# Tuning a minibinder against a bacterial BFN domain

The target is a bacterial BFN domain-containing protein: MLIPVKVKQIVLDQSMSPVVLLVDQEESQVLPIWVGPFEAQAIAMALQGILTPRPMTHDLLRSLCESLGAKVERVLVQDIRDGTYYAELYLNHQGKEVVVDARPSDAIALALRTNAPLYITEKVAAYTLSIEDLMGDEQSEGMQDLFQPKPDIDKKSLH

The starting design is a 64-residue minibinder: MSFSELKKMSEEEIEELRKRLEEIIEKYKKNEGNLSEEEKIELLVARIDLGTLEKYLEYGGIDQ

A model of the two together, with the target as the first chain:
């Protein structure tokens, strides 16, 4: 069973490490994925629609797919093993499905650039956190305010 | 804190992290109606870190 998710935002944890927050369609469950700073930047830039004068790595990945006639159909965070998440890129090349192993960070960065849908498996969903539990006794409206984008304030993003 | 980082920590270090996260959460809950946007994010992140730690102890710690 595949569960559709979207990238809500990137935050920095207490150690200043970047965390990508994936939410389900109802925004009731959150999957936090820790990523490297360069990959976090690529994801943040895609979320904000920021373009660079020269293509960065993930822009180049998109261009390579396009140049070779491979369409990114979907991205799946497929498994977790020994604390590490594994992702798959599902490509359509000349009517054939091609599956490529990828780090979730790179797969997410590419999905955002290609507008590909993103999914997690039920196994991975076991590691989601309930938004209700994250808010505790607080009113749910506070969580919605935190998730609304503000370019320079709410991300603590790497530049 | 990721599962990979938690895996490298001793049981004592994990308990100290839990206490620190709980203190942060309690601090901000006392001022719940007056939190800045930055403080709201810090509270959210502390709860994410604590939730991740609890998942680690439930799943990762048993499988280690």
């Amino acid at each position: 069973m595949l569960i559709p998710v979207k990238v809500k935002q990137i935050v920095l944890d207490q150690s200043m490490s970047p965390v990508v927050l994936l939410v389900d369609q109802e925004e009731s469950q959150v999957l936090p994925i820790w990523v490297g700073p360069f990959e976090a930047q690529a994801i943040a830039m895609a979320l904000q629609g920021i373009l660079t004068p020269r293509p960065m790595t993930h822009d180049l990945l998109r261009s390579l797919c396009e140049s070779l006639g491979a369409k990114v159909e979907r991205v799946l965070v497929q498994d977790i093993r020994d604390g590490t998440y594994y992702a798959e890129l599902y490509l359509n090349h000349q009517g054939k499905e091609v599956v490529v192993d990828a780090r979730p960070s790179d797969a997410i960065a590419l999905a955002l650039r290609t507008n590909a849908p993103l999914y997690i498996t039920e196994k991975v969903a076991a590691y989601t956190l309930s938004i209700e539990d994250l808010m505790g006794d607080e009113q749910s409206e506070g969580m919605q305010d935190l998730f609304q984008p503000k370019p320079d304030i709410d991300k603590k993003s790497l530049h | 804190m990721s599962f990979s980082e938690l895996k490298k920590m001793s049981e004592e270090e994990i308990e100290e992290l839990r206490k620190r996260l709980e203190e942060i959460i309690e601090k901000y809950k006392k001022n719940e109606g007056n939190l800045s946007e930055e403080e709201k994010i810090e509270l959210l992140v502390a709860r994410i870190d604590l939730g991740t730690l609890e998942k680690y102890l439930e799943y990762g710690g048993i499988d280690q």

The binder's third helix lies across a hydrophobic patch formed by target L21, P32, W34 and L134. Around it are the target's V11–Q14 stretch and a helix carrying L146 and F147. The binder's first helix meets a neighboring surface at target I80–Y85 and Y127.

All structures and binding effects here come from computation, and none was measured in a lab. Each candidate is made from, and compared with, the incumbent, the best design so far.

## 1. I41R, L43R, R47F, K55V

All four substitutions fall in helix 3. I41 grazes target L146, and L43 has no steady contact. R47 hydrogen-bonds to the target backbone at L134 and M135, as K55 does at A126.

The predicted effect is negative, and no reliable pose emerges. Phenylalanine and valine side chains cannot make those hydrogen bonds, a plausible cost, though any of the four changes could contribute.

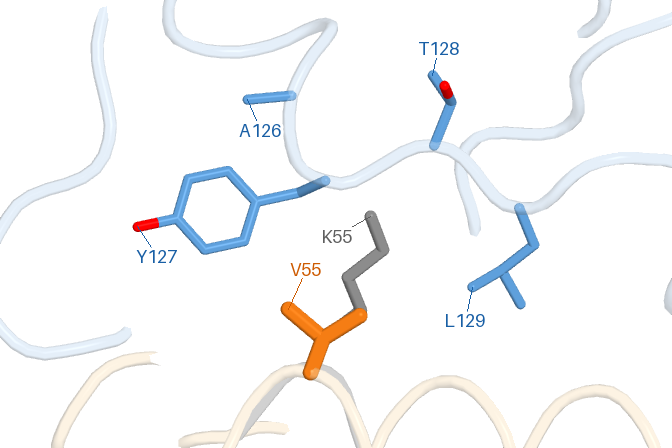
K55V overlaid on the incumbent's pose, with the old side chain gray, the new one orange and target A126–L129 blue. Each close-up shows one of several predicted models, with close polar atoms joined by dashes; the text goes by what most predictions agree on, which may be fewer bonds.

## 2. T52L

Binder T52, in helix 3, rests against target W34.

The predicted effect is neutral, so the incumbent stays. Leucine reaches target P32 and L129 as well, while binder M1 loses its hydrogen bond to target D13. Gains and losses may cancel.

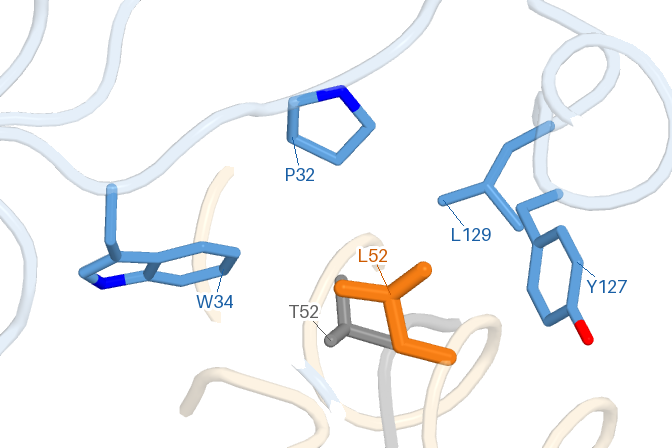
T52L beside target P32, W34, Y127 and L129.

## 3. E32D, E42N, L44V, I48K

Binder loop residue E32 lies near target E138. In helix 3, E42 brushes target Q14, L44 contacts target M143, L146 and F147, and I48 sits against target L21, P32 and L134.

Here the predicted effect is strongly negative, with no dependable pose. Putting a charge in the hydrophobic patch and shortening the neighboring leucine are likely causes, but neither is tested alone.

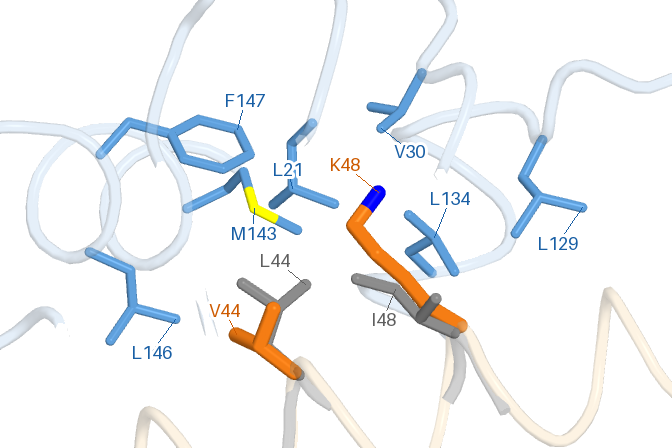
I48K and L44V overlaid on the incumbent's pose, near target L21, L134, L146 and F147.

## 4. K7R, E37N, V45I, A46L

Binder K7, in helix 1, forms a salt bridge with target D82. In helix 3, V45 lies against target V11–D13, while E37 and A46 skim target D145 and Q14, respectively.

The set has a strongly negative predicted effect, and the binder cannot be placed with confidence. Larger side chains at 45 and 46 might crowd the target strand.

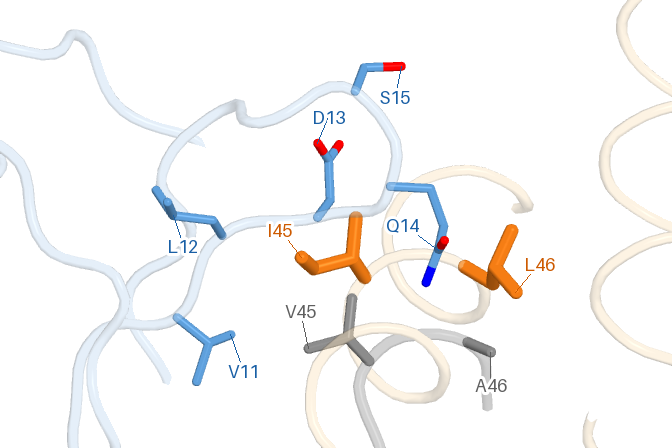
V45I and A46L overlaid on the incumbent's pose, alongside target V11–S15.

## 5. M1E, L21R, E37Q, I48A

The backbone of binder M1 hydrogen-bonds to target D13. Binder L21, in helix 2, grazes target Q14, E37 grazes target D145, and I48 occupies the hydrophobic patch.

The predicted effect is negative. The binder adopts a different pose, where Q37 meets target W34, G83 and Y85 and the other three new residues lack steady contacts. Alanine may be too small to anchor the original arrangement.

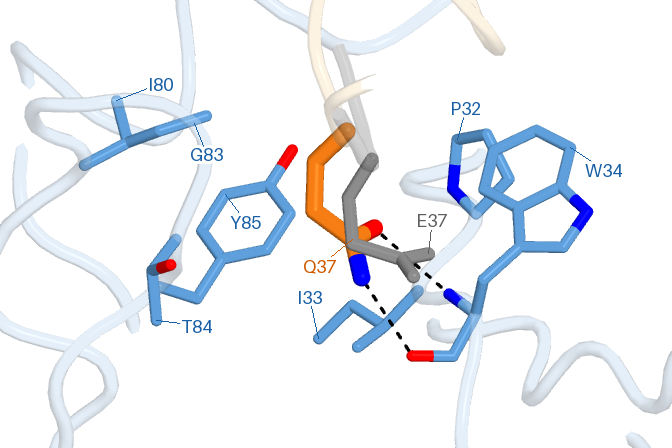
E37Q near target W34, G83 and Y85, with the old binder overlaid on the new pose.

## 6. K40M, K55Y

Both lysines belong to binder helix 3. K40 leans on target L146, while K55 lies against target Y127 and L129 and bonds to the backbone of A126.

The predicted effect is sharply negative, leaving the pose unresolved. Lysine combines a flexible, greasy stem with a charged tip, and tyrosine may be unable to fill both roles at 55. K40M could also be responsible.

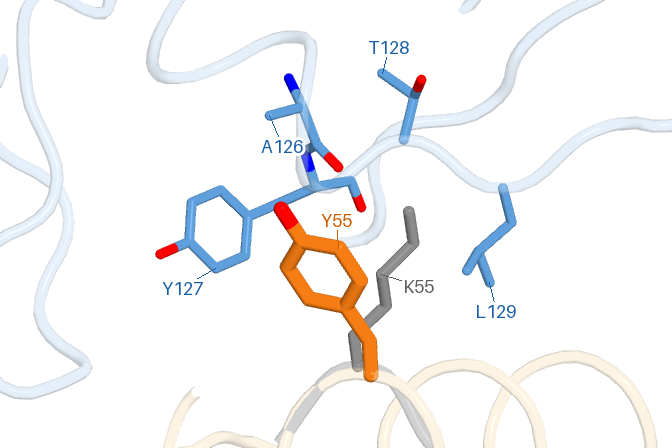
K55Y overlaid on the incumbent's pose, next to target A126–L129.

## 7. E11D, Y59H

Binder E11, in helix 2, has no steady target contact. Y59, late in helix 3, touches target Y127.

The pair's predicted effect is positive, making this the incumbent. H59 still touches target Y127, and D11 remains unengaged. Binder Q64 gains a backbone hydrogen bond with target D82, while D49 loses its bond to target Q14. These contacts do not clearly explain the gain.

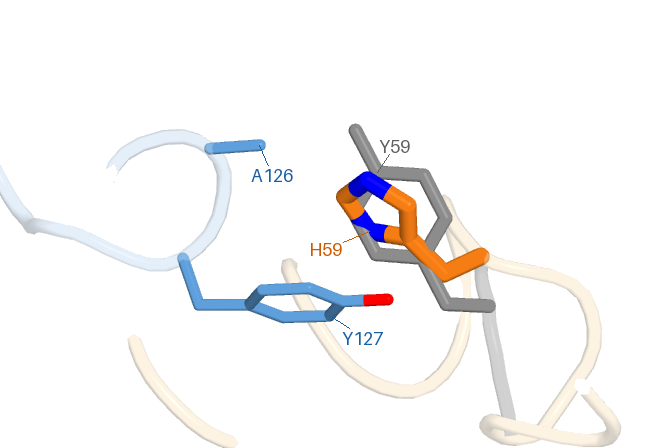
Y59H beside target A126 and Y127.

## 8. V45M, Q64Y

Binder V45 contacts target V11–D13, and the terminal Q64 shares a backbone hydrogen bond with target D82.

Together they have a negative predicted effect. M45 touches the same residues as valine, and Y64 has no lasting contact. The lost tail bond may matter, as may extra bulk at 45 that finds no new partner.

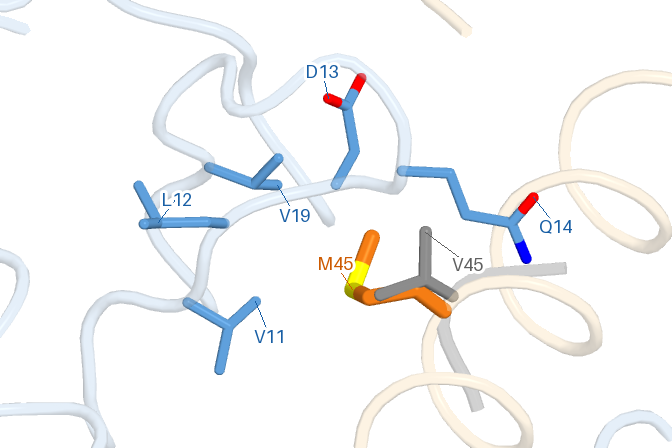
V45M against target V11–Q14 and V19.

## 9. S2W

S2, in the binder's opening loop, rests on target W34.

The predicted effect is negative. Tryptophan adds contact with target V35, but binder S4 and Q64 lose hydrogen bonds to target G83 and D82, respectively. The large ring may nudge the binder away from that target loop.

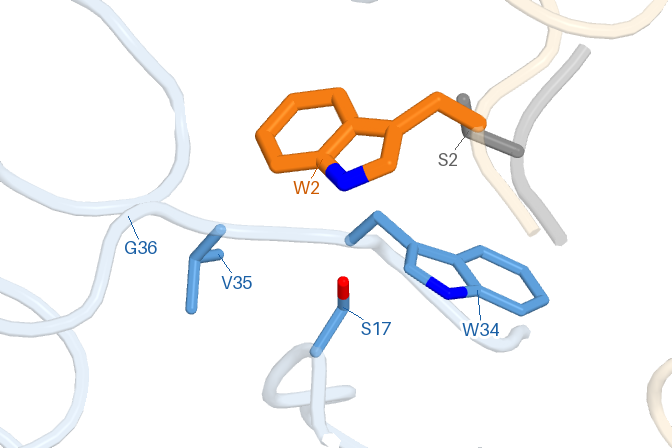
S2W near target S17, W34, V35 and G36.

## 10. V45T

Binder V45 faces target V11–D13 from helix 3. Threonine has nearly the same shape, with a hydroxyl replacing one methyl.

This substitution has a positive predicted effect and joins the incumbent. T45 keeps the packing and hydrogen-bonds to target Q14, which also gains bonds with binder E42 and D49. A small polar side chain seems to suit this edge of the site.

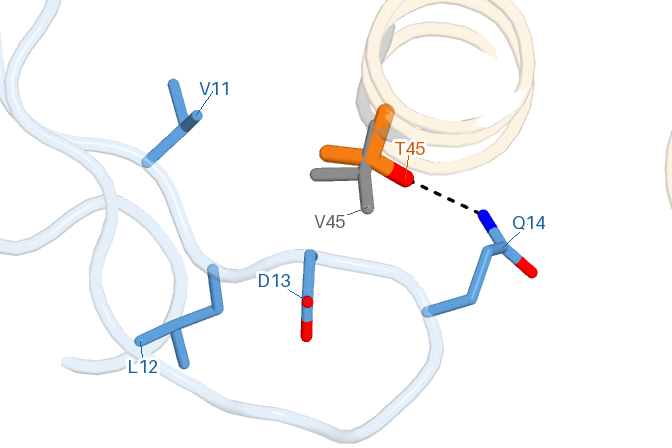
V45T beside target V11–Q14.

## 11. S2D, K40R, E42R, Q64K

In the incumbent, S2 touches target W34 and K40 touches target G142, M143 and L146. The E42 backbone bonds to target Q14, and Q64 now bonds to target Y127.

The predicted effect is negative. D2 and R42 retain their contacts, R40 trades packing for hydrogen bonds to target D145 and Q148, and K64 disengages. The new bonds may not repay those losses.

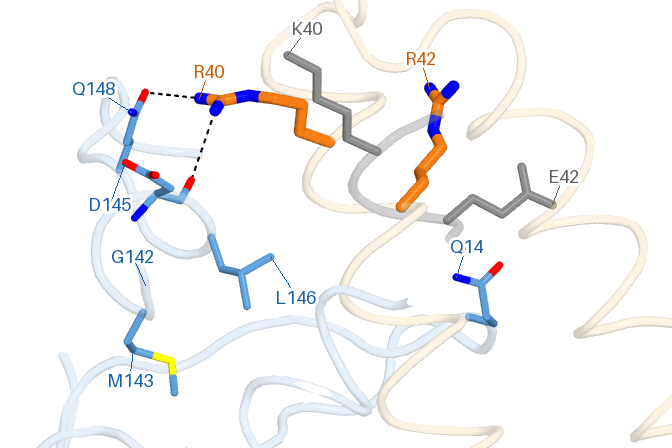
K40R and E42R with target Q14, M143, D145, L146 and Q148.

## 12. K40L, A46S

In binder helix 3, K40 lies against target G142, M143 and L146, and A46 against target Q14.

A strongly negative predicted effect follows, without a trustworthy pose. Serine favors helices less than alanine does, and leucine removes a charge near the target's acidic D145. Either could matter.

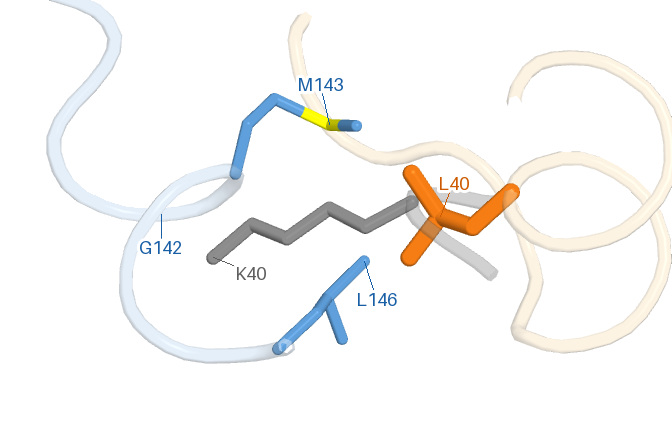
K40L overlaid on the incumbent's pose, near target G142, M143 and L146.

## 13. M1P, S4A, I41K, T45V

Binder M1 bonds to target D13, and S4 in helix 1 brushes target G83 and T84. I41 now contacts target K156, while T45 lies along target V11–D13 and bonds to Q14.

The predicted effect is about neutral, and nothing is kept. Target Q14 loses its bonds to binder positions 42 and 45, but K41 reaches target L146 and binder D63 bonds to target D82. The other substitutions may offset giving up threonine.

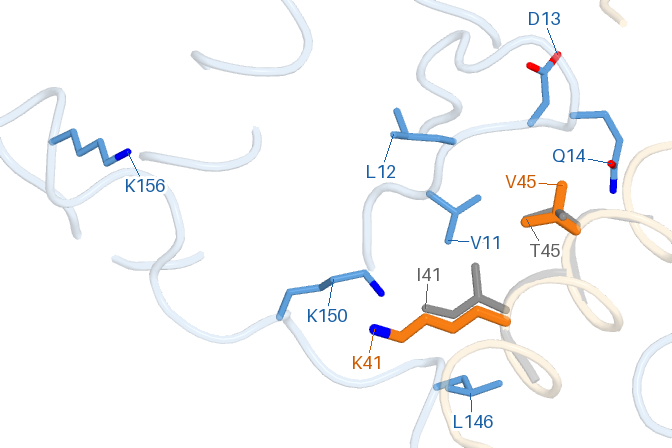
T45V and I41K with target V11–Q14, L146 and K156.

## 14. M1P, E42D

Both binder residues hydrogen-bond through their backbones: the terminal M1 to target D13, and E42 in helix 3 to target Q14.

The predicted effect is positive, and both carry forward. P1 only skims target D13 and W34, while D42 keeps its backbone bond and adds another to target Q14. The shorter acid may be better placed, although proline's share is not isolated.

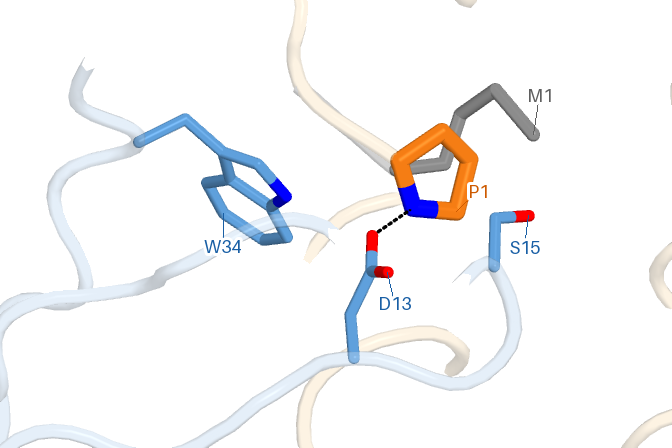
M1P near target D13, S15 and W34.

## 15. S4Q, K27Y, I41M, L44F

Binder S4 lightly touches target D82–T84, and K27 in helix 2 has no steady contact. I41 grazes target L146, while L44 sits against target L134, L146 and F147.

With a positive predicted effect, this becomes the incumbent. F44 extends its contacts to target L21 and M135, and M41 settles on target L146 and F147. Q4 hydrogen-bonds to target T84 and the D82 backbone, while Y27 stays off the interface. Fuller hydrophobic packing and the new bonds may both help.

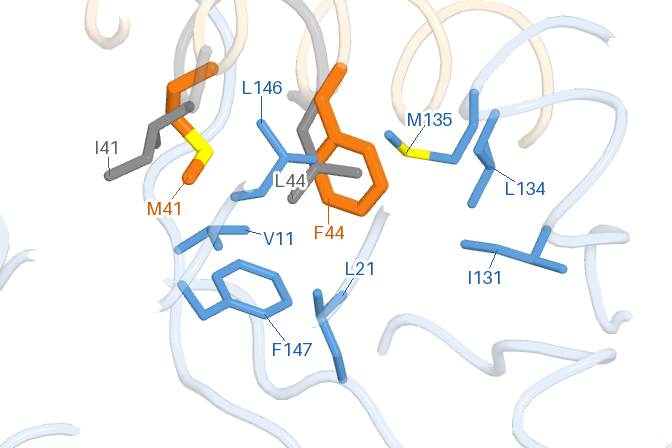
L44F and I41M among target L21, L134, M135, L146 and F147.

## 16. R47Q, D49H

In binder helix 3, R47 bonds to the target backbone at L134 and M135. D49 sits near the like-charged target D13 and bonds to the backbone of target Q14.

The predicted effect is strongly negative. Q47 keeps only the bond to target L134. H49 bonds to target D13 and touches W34 but leaves Q14. Binder D42 also loses a bond to target Q14, and F44 loses target L134. Relieving charge repulsion apparently cannot make up for this wider disruption.

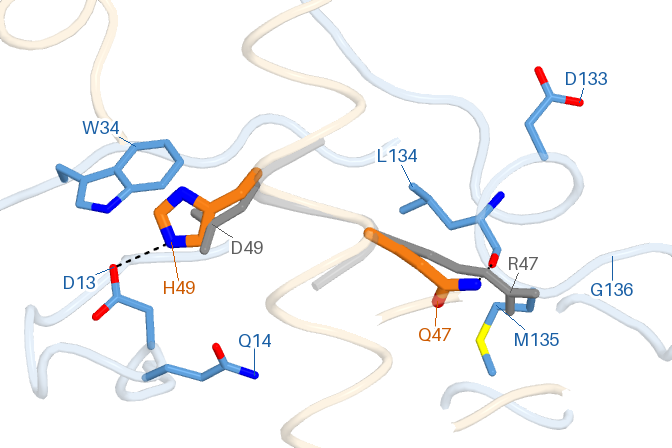
D49H and R47Q with target D13, Q14, W34, L134 and M135.

## 17. E37D, I62L

Binder E37, early in helix 3, just reaches target D145. In the tail, I62 contacts target I80, G83 and Y127 and shares a backbone bond with D82.

The prediction is essentially unchanged, so the incumbent stands. D37 has no steady contact and L62 makes only glancing ones, suggesting that these peripheral interactions contribute little.

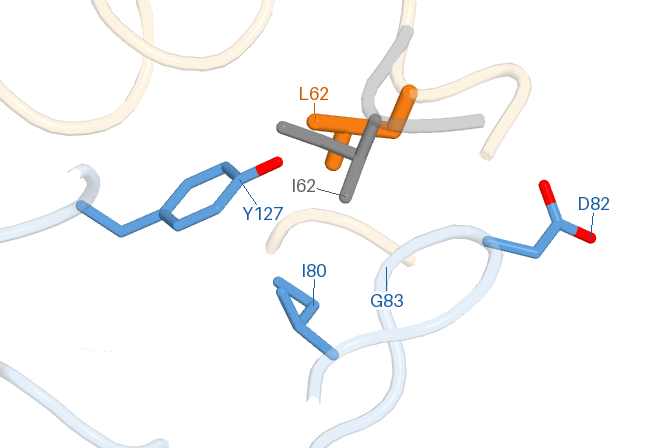
I62L near target I80, D82, G83 and Y127.

## 18. F44N, T45F, R47K, D49P

These sit in the middle of binder helix 3. F44 spans target L21, L134, M135, L146 and F147. T45 and D49 bond to target Q14, and R47 to target L134 and M135.

The predicted effect is heavily negative, and the pose shifts. N44 bonds to target D145 but keeps only L146 among its hydrophobic partners. F45 moves onto target L12, K47 loses target M135, and the bonds to target Q14 disappear. Lost packing and a helix-distorting proline probably both contribute.

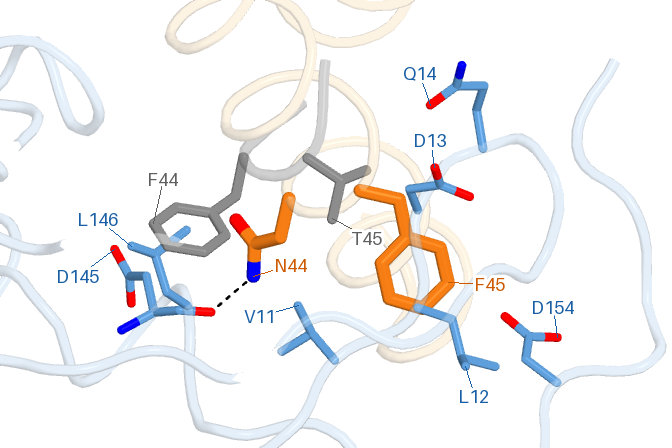
F44N and T45F with target V11–Q14, D145 and L146.

## The final design

Candidate 15 is the overall best: PSFQELKKMSDEEIEELRKRLEEIIEYYKKNEGNLSEEEKMDLFTARIDLGTLEKYLEHGGIDQ

It carries M1P, S4Q, E11D, K27Y, I41M, E42D, L44F, V45T and Y59H. Its predicted binding is far better than the starting design's, and its interface is modelled with confidence.

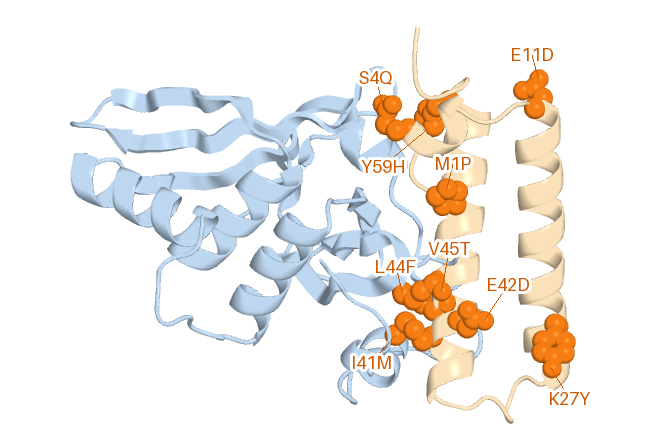
The final complex, with the target pale blue, the binder pale orange and side chains that differ from the start as orange spheres.

## What this target wants

The predictions favor a hydrophobic center on binder helix 3: I48 against target L21, P32 and L134, with F44 and M41 extending to target L146 and F147. Beside it, they favor compact hydrogen-bonding residues (D42, T45 and D49) and a small A46 around target Q14. Of the retained substitutions, only V45T shows its benefit alone.

The favored designs also keep binder R47 and K55, whose long side chains reach the target backbone. From helix 1, aromatic F3 covers target I80, Y85 and Y127, while polar Q4 and basic K7 engage the target's D82 loop.

The predictions disfavor tryptophan at binder position 2. Combined substitutions also argue, less directly, against charged or tiny residues at 48, smaller or polar ones at 44, bulk at 45 and 46, and replacing K40, R47, D49 or K55. Positions 52 and 62 tolerate leucine without a predicted gain.